Designing a minibinder against the repressor AseR

The target was AseR, an HTH-type transcriptional repressor from Bacillaceae.

Target sequence: MKLDKPIWDLERASVVFKLLADRTRLTIMKILEYQECCVCELVEIFQVSQPSISQHLRKLRDAGLVQEEKRGQWTYYALNEESNDFPMVQTILKQLPDQGTKLKAVQQKGDLHCSS

Starting binder sequence: PSPAEREVRRLERALLDAARRGGSRFLREITQLAIRTVFGSDAPLTREEKAEIAIAFLRAIWEEYVA

Folding the sequences together gives this model.
């Protein structure tokens, strides 16, 4: 039994738990575990406004859980694998069902140009 | 009580028992933090969704510190 092995920091765990105790942010993180994606793909998946998705992504980015990269006129998001919190995030996401099919479905429609 | 709510109680009890047996204040505190954070969330979550999220957090703690 590994009772006193300090892998997780309590203050960082508090930040991570607070952010992930939200269905939208948790689902975003699970989608990003499958593949990086842009805001427009997430808007299509969730069928909500872009400002709503962008607010969730900003919270995740500001806490260091995701990273963003501009590619032309589009912004892509991926899990921040360089974060000290990444092992904790990965272990949490491992407990959840896959969400990659939601992204595949949006990409198969062929009308989104987020990769430009 | 739903199956998910029963599973939360089972996992919490198992983690707190493990923390007591090993004298681990940290394991007790992080277990309690996960529960309080999920059930105190101001996000629009149903009771069932809170239970499912709590299960994910508690299983992650179990995997890292017990299993």
């Amino acid at each position: 039994m590994k009772l006193d092995k300090p892998i997780w920091d309590l203050e960082r765990a508090s930040v991570v738990f607070k952010l992930l105790a939200d269905r939208t942010r948790l689902t975003i993180m699970k989608i990003l575990e499958y593949q990086e994606c842009c805001v427009c793909e997430l808007v299509e998946i969730f069928q909500v406004s872009q400002p709503s998705i962008s607010q969730h992504l900003r919270k995740l980015r500001d806490a260091g859980l995701v990273q963003e990269e501009k590619r032309g006129q589009w912004t892509y998001y991926a899990l921040n694998e360089e974060s000290n919190d990444f092992p904790m995030v990965q272990t949490i996401l491992k407990q959840l069902p896959d969400q990659g099919t939601k992204l595949k479905a949006v990409q198969q429609k062929g009308d989104l140009h987020c990769s430009s | 009580p739903s199956p998910a709510e029963r599973e939360v109680r089972r996992l919490e009890r198992a983690l707190l028992d493990a923390a007591r047996r090993g004298g681990s204040r940290f394991l007790r505190e992080i277990t309690q933090l996960a529960i309080r954070t999920v059930f105190g969330s101001d996000a629009p979550l149903t009771r069932e969704e809170k239970a499912e999220i709590a299960i994910a957090f508690l299983r992650a703690i179990w995997e890292e510190y017990v299993a």

All structures and changes in binding described here were predicted by computation, and none was measured.

Design 1. F57M/A60S, in the binder's third helix, underperformed the starting design in silico and was dropped. F57 had rested against target F17, L20 and I92, and A60 against target T91 and I92. The mutant could not be placed reliably on the target, so its contacts were unknown. Losing an aromatic ring and adding a polar hydroxyl may both have suited this largely hydrophobic patch poorly, but their effects could not be separated.

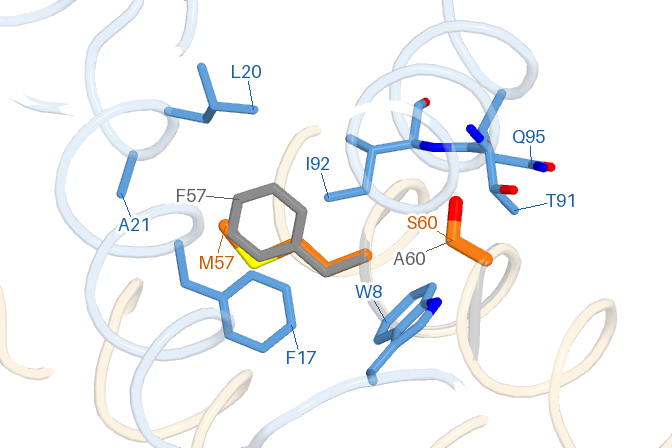
F57M/A60S overlaid on the earlier pose, with old side chains gray, new ones orange and target residues, including F17, L20, T91 and I92, blue. Dashes in these pictures mark polar contacts in a single prediction; the discussion ignores those that don't recur across predictions.

Design 2. With G22A/I53M, predicted affinity rose greatly over the start, making this the best design so far. In the third helix, I53 had contacted only target A21, whereas M53 also reached D22, R23 and L26. Binder A22, in the first helix, merely grazed target M1. Elsewhere, binder E63 gained a backbone hydrogen bond to target K2, and binder E49 stopped packing against target R23. The longer, flexible methionine may have helped in this setting, though neither mutation was tested alone. Both were carried forward.

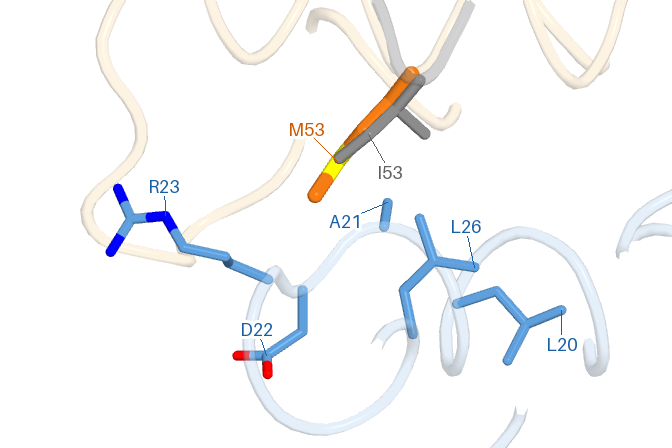
I53M beside target A21, D22, R23 and L26.

Design 3. A34M, in the second helix, made the modelled interaction much weaker than in the best design so far and was discarded. Both alanine and methionine touched target F17, but binder L33 lost its contact with that ring, and binder E63 no longer packed against target K94. A long side chain at position 34 probably crowded the space around F17 without finding any new partner.

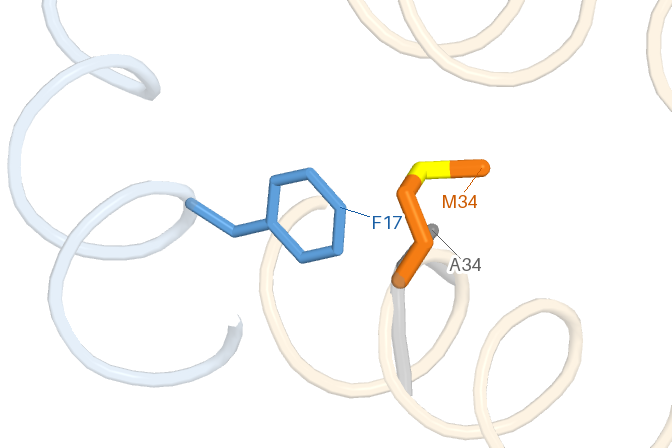
A34M next to target F17.

Design 4. Predicted affinity fell with L33Y, which was not kept. The leucine, in the second helix, had lain along target A13, S14 and F17. Tyrosine held on to S14 and touched L10, but gave up A13 and F17. Binder E64 also lost its hydrogen bond to target T91. A broad, rigid ring seemed to fit this face of the target helix less well than a branched aliphatic side chain.

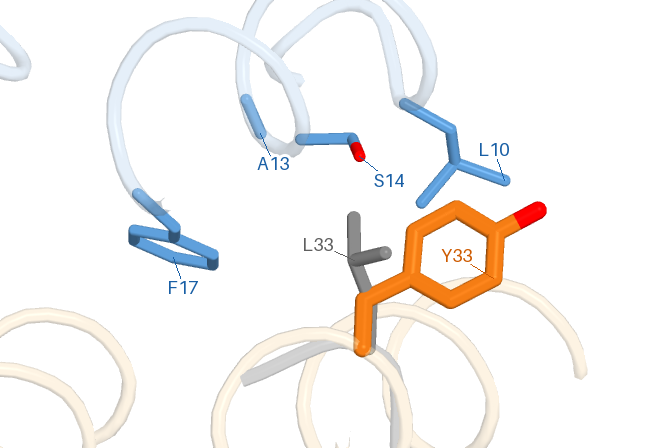
L33Y with target L10, A13, S14 and F17.

Design 5. I30W/P44W underperformed the best design so far by a wide margin in silico and was set aside. I30, in the second helix, had nestled among target W8, L10 and F17, while the loop residue P44 only brushed target R23. No dependable binding arrangement emerged for the mutant. Overfilling the hydrophobic site at position 30 was a plausible cause, although replacing the loop proline could also have contributed.

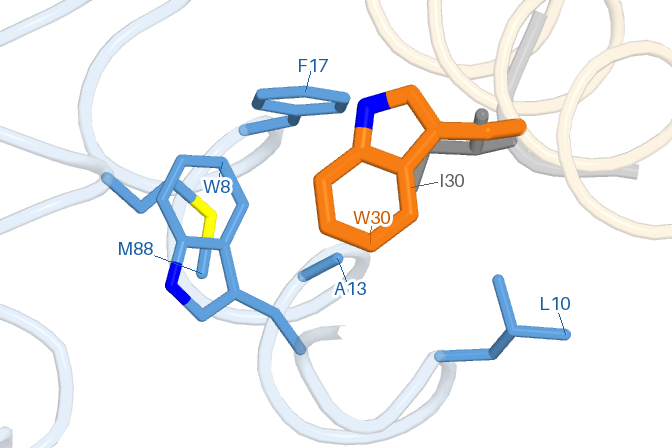
I30W among target W8, L10, A13, F17 and M88.

Design 6. F26P made the modelled interaction much stronger, and it joined G22A/I53M in the best design so far. Near the start of the second helix, F26 had contacted target I7, W8 and L10. Proline touched only I7, and binder E64 lost its hydrogen bond to target T91, so the contacts did not explain the gain. Proline is often well accommodated in the first turn of a helix, and it may have steadied the backbone or removed awkward bulk.

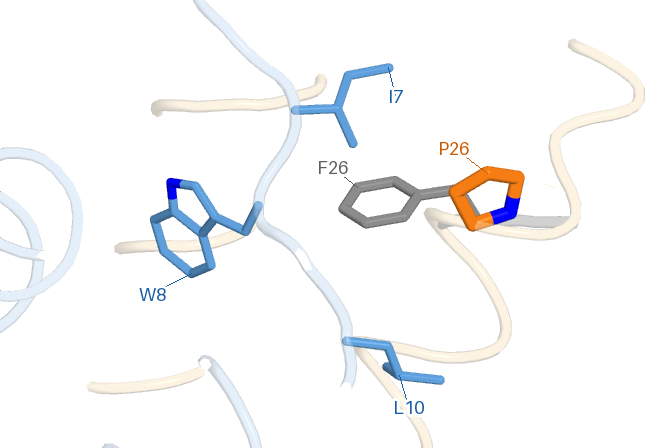
F26P near target I7, W8 and L10.

Design 7. A56V left predicted affinity about level with the new best and was not adopted. Either side chain at this third-helix position met target L96. Binder F57 picked up target A21, but other contacts lapsed, including the hydrogen bond from binder S41 to the A21 backbone. There appeared to be room for a slightly larger hydrophobic group, but no reward for supplying one.

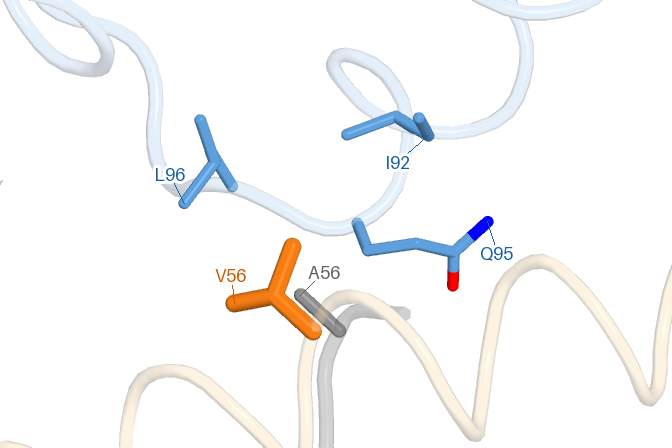
A56V facing target I92, Q95 and L96.

Design 8. A34V performed much like the best design so far in silico, so alanine stayed. Valine preserved the contact with target F17. Binder V66 gained target M1, while binder S41 and E64 lost interactions with target A21 and K5, respectively. Set beside A34M, this suggested that position 34 accepted a compact side chain but not a long one.

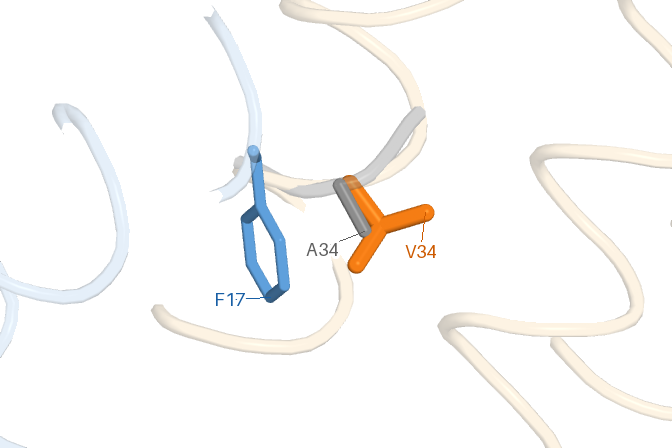
A34V beside target F17.

Design 9. The modelled interaction was essentially unchanged by A43H/A67L, and neither mutation was retained. In the loop before the third helix, histidine contacted target D22 just as alanine had. At the binder's C terminus, where A67 had no persistent partner, L67 made a backbone hydrogen bond to target K2, a kind of bond that does not use the leucine side chain. Losses elsewhere, including the contact of binder I30 with target L10, may have offset it.

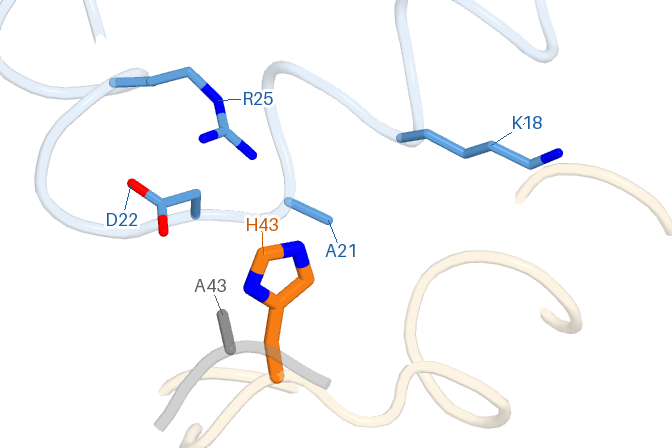
A43H with target K18, A21, D22 and R25.

Design 10. Predicted affinity fell steeply with F57R, which was rejected. The phenylalanine had sat against target F17, L20 and I92, and with arginine there was no trustworthy model of the complex. Burying a charge among nonpolar side chains is costly, because it sheds water without gaining a polar partner. That was the likely difficulty, and this single mutation marked position 57 as a sensitive site.

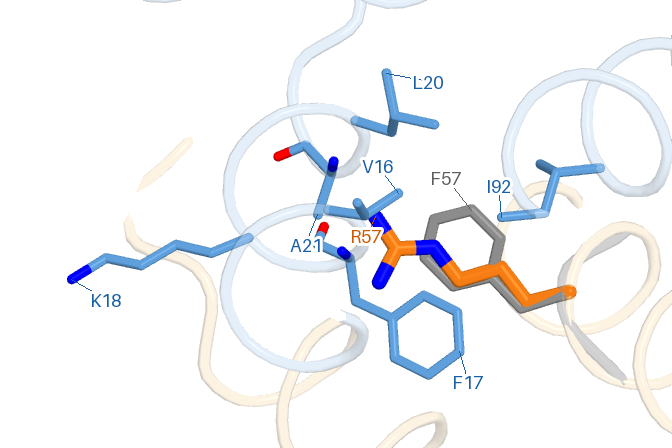
F57R overlaid on the earlier pose, near target F17, L20 and I92.

Design 11. I61V made no appreciable difference to predicted affinity, and isoleucine was kept. Although one carbon smaller, valine still reached target W8 from the third helix. Binder F57 gained target A21 as binder I30 lost target L10. The shorter branched side chain apparently sufficed to pack against the tryptophan.

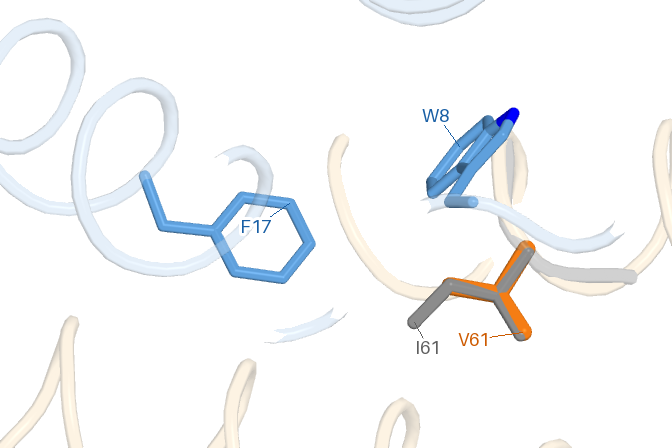
I61V next to target W8 and F17.

Design 12. L33F/E63D gave a far weaker modelled interaction and was dropped. L33 had spanned target L10, A13, S14 and F17, but phenylalanine kept only L10 and S14, as tyrosine had. In the third helix, E63 had packed against target T91 and K94, with a salt bridge to K94 and a hydrogen bond to Q95. The shorter aspartate retained only the Q95 bond and added a backbone hydrogen bond to target K2. Both positions lost contacts, so this design alone could not apportion the damage.

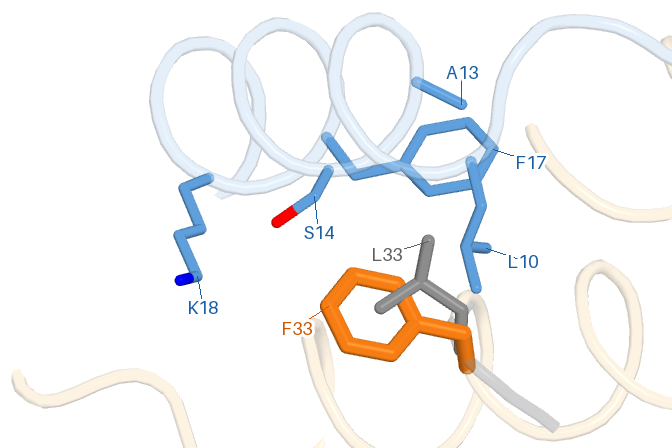
L33F along target L10, A13, S14, F17 and K18.

Design 13. A22G/M53I, which reversed the mutations of design 2, roughly matched the best design so far in silico. Position 22 had no lasting target contact either way. Isoleucine touched target A21 and L26 but missed D22 and R23. The pair that had helped so much earlier thus seemed dispensable once P26 was present, showing how a benefit can depend on the surrounding sequence. A22 and M53 remained in place.

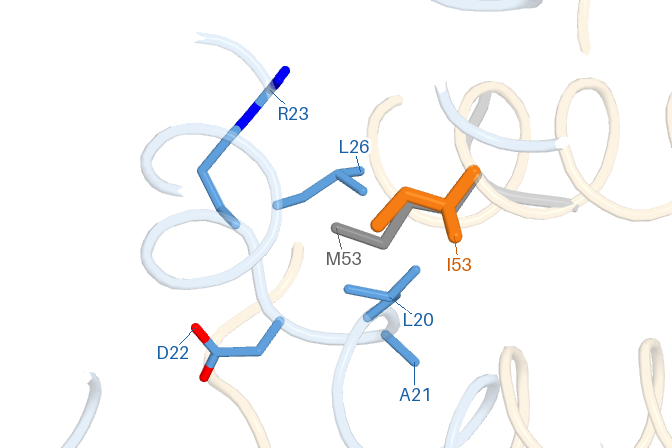
M53I beside target A21, D22, R23 and L26.

Design 14. Predicted affinity held steady with L45V, which was not carried forward. In the binder's loop, leucine had leaned on target R23, and the shorter valine scarcely reached it. Binder M53 also lost target L26, while binder F57 gained target A21. Close packing from position 45 therefore appeared to contribute little.

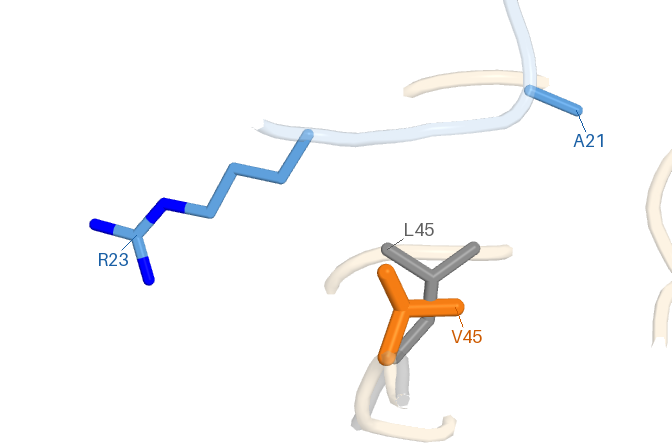
L45V near target A21 and R23.

Design 15. M53L/A56N underperformed in silico, leaving the best design so far as it was. Leucine kept only target A21, giving up D22, R23 and L26. Asparagine still contacted target L96, but set a polar amide against a hydrophobic side chain that had accepted alanine and valine. Either the reduced coverage or that mismatch could have been responsible, and the tolerance of isoleucine at position 53 cautioned against blaming length alone.

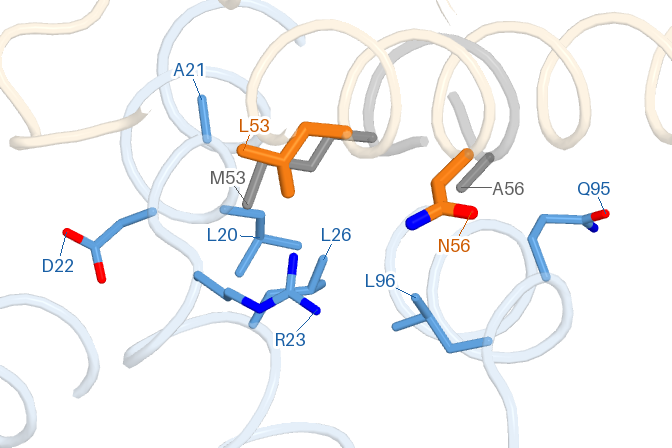
M53L/A56N with target A21, D22, R23, L26 and L96.

Design 16. With F57Y/E63D the modelled interaction stayed about as strong, and the pair was not adopted. Tyrosine preserved the ring packing against target F17, L20 and I92 and added hydrogen bonds to the backbones of F17 and A21. Binder S41 and M53, however, lost their interactions with A21, and D63 again lacked the salt bridge to target K94. Gains and losses may have cancelled, or both mutations may simply have been mild.

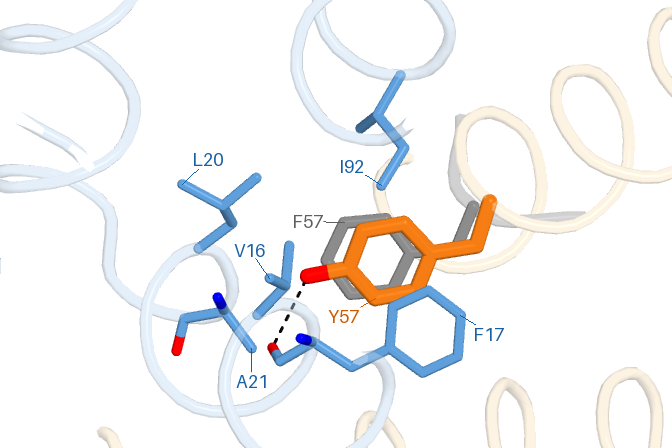
F57Y among target F17, L20, A21 and I92.

Design 17. Predicted affinity fell with L33F/L45V, and both mutations were discarded. Phenylalanine touched only target L10, abandoning A13, S14 and F17, while V45 again made only glancing contact with target R23. Because L45V alone had been neutral, L33F was the likelier cause. Every design with a ring at position 33 had lost that residue's contacts with A13 and F17 and had fared worse.

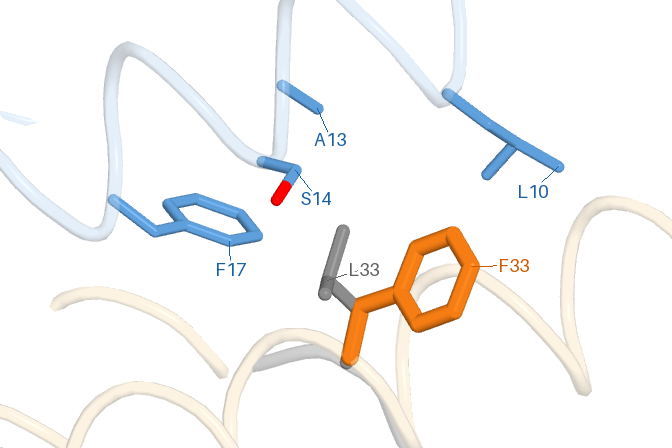
L33F opposite target L10, A13, S14 and F17.

Design 18. E63Y was on a par with the best design so far in silico, so glutamate stayed. Tyrosine surrendered the packing against target T91 and K94, the K94 salt bridge and the Q95 hydrogen bond, making only a backbone hydrogen bond to target K2. The glutamate's polar interactions were evidently replaceable, perhaps because water competes for such partners. This also pointed toward L33F as the main liability in design 12.

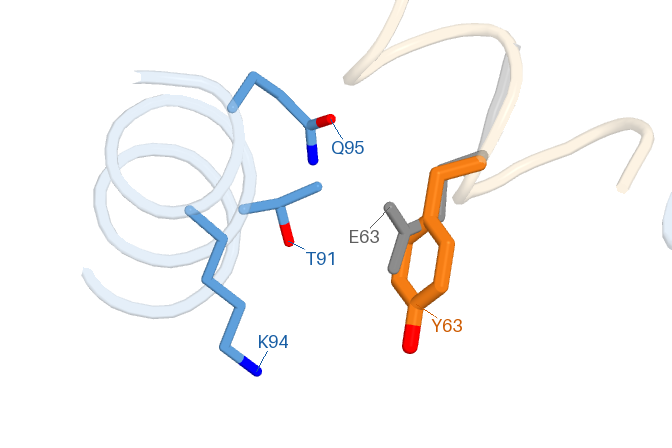
E63Y facing target T91, K94 and Q95.

Design 19. S41T/M53R left predicted affinity about the same and was not kept. In the loop, threonine packed against target A21 where serine had hydrogen-bonded to its backbone. Arginine lost target D22 and R23 but still contacted A21 and L26, and it formed hydrogen bonds to the backbones of L20 and A21. Binder P44 gained a backbone hydrogen bond to target R23. Arginine was probably tolerated here, unlike at position 57, because its charged tip could find polar partners.

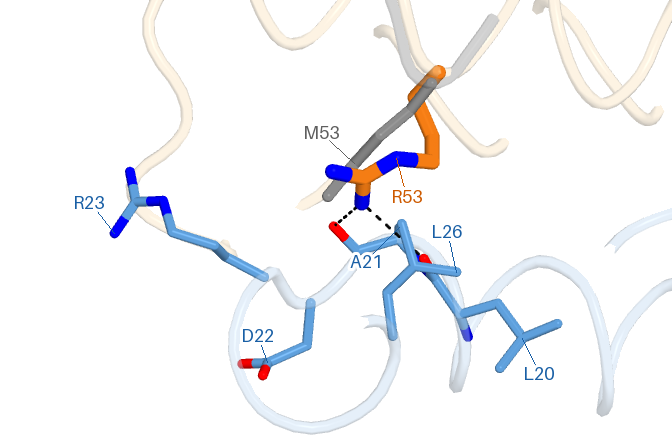
M53R beside target L20, A21, D22, R23 and L26.

The best design overall was design 6, which carried G22A/F26P/I53M. It far outperformed the starting binder in silico, and its interface was predicted with confidence.

Final binder sequence: PSPAEREVRRLERALLDAARRAGSRPLREITQLAIRTVFGSDAPLTREEKAEMAIAFLRAIWEEYVA

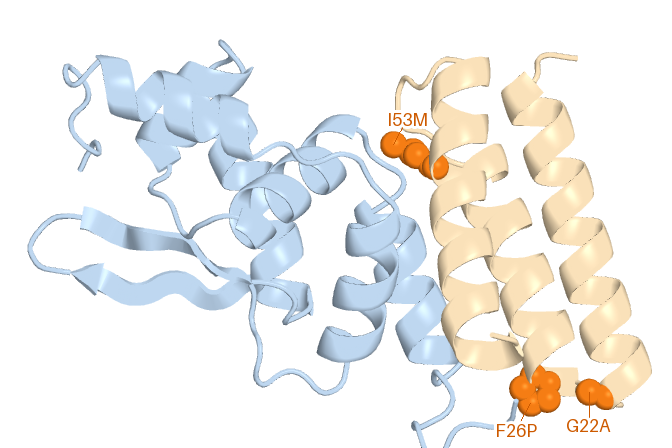
The whole final complex, with the target pale blue, the binder pale orange and the side chains changed by G22A/F26P/I53M as orange spheres.

The predictions favored a binder whose second and third helices covered the hydrophobic surface around target W8, L10, F17, L20 and I92. On the binder, they preferred leucine at position 33 and an aromatic ring at 57, either phenylalanine or, in a paired mutation, tyrosine. Compact nonpolar side chains completed this surface: isoleucine at 30, alanine or valine at 34 and 56, alanine at 60, and isoleucine or valine at 61. Proline at 26 gave the only large gain traceable to a single mutation, despite touching less of the target.

Near target A21 to L26, methionine at binder position 53 gave broad coverage, though designs with isoleucine or arginine did about as well once P26 was present. Binder positions 45 and 63 were also forgiving. The predictions argued against rings at 33, a long side chain at 34 and arginine at 57, and, less certainly because the mutations came in pairs, against tryptophan at 30, leucine at 53, methionine at 57 and polar groups at 56 or 60. Overall, they favored a close, uncrowded fit around target F17 over extra bulk or additional hydrogen bonds.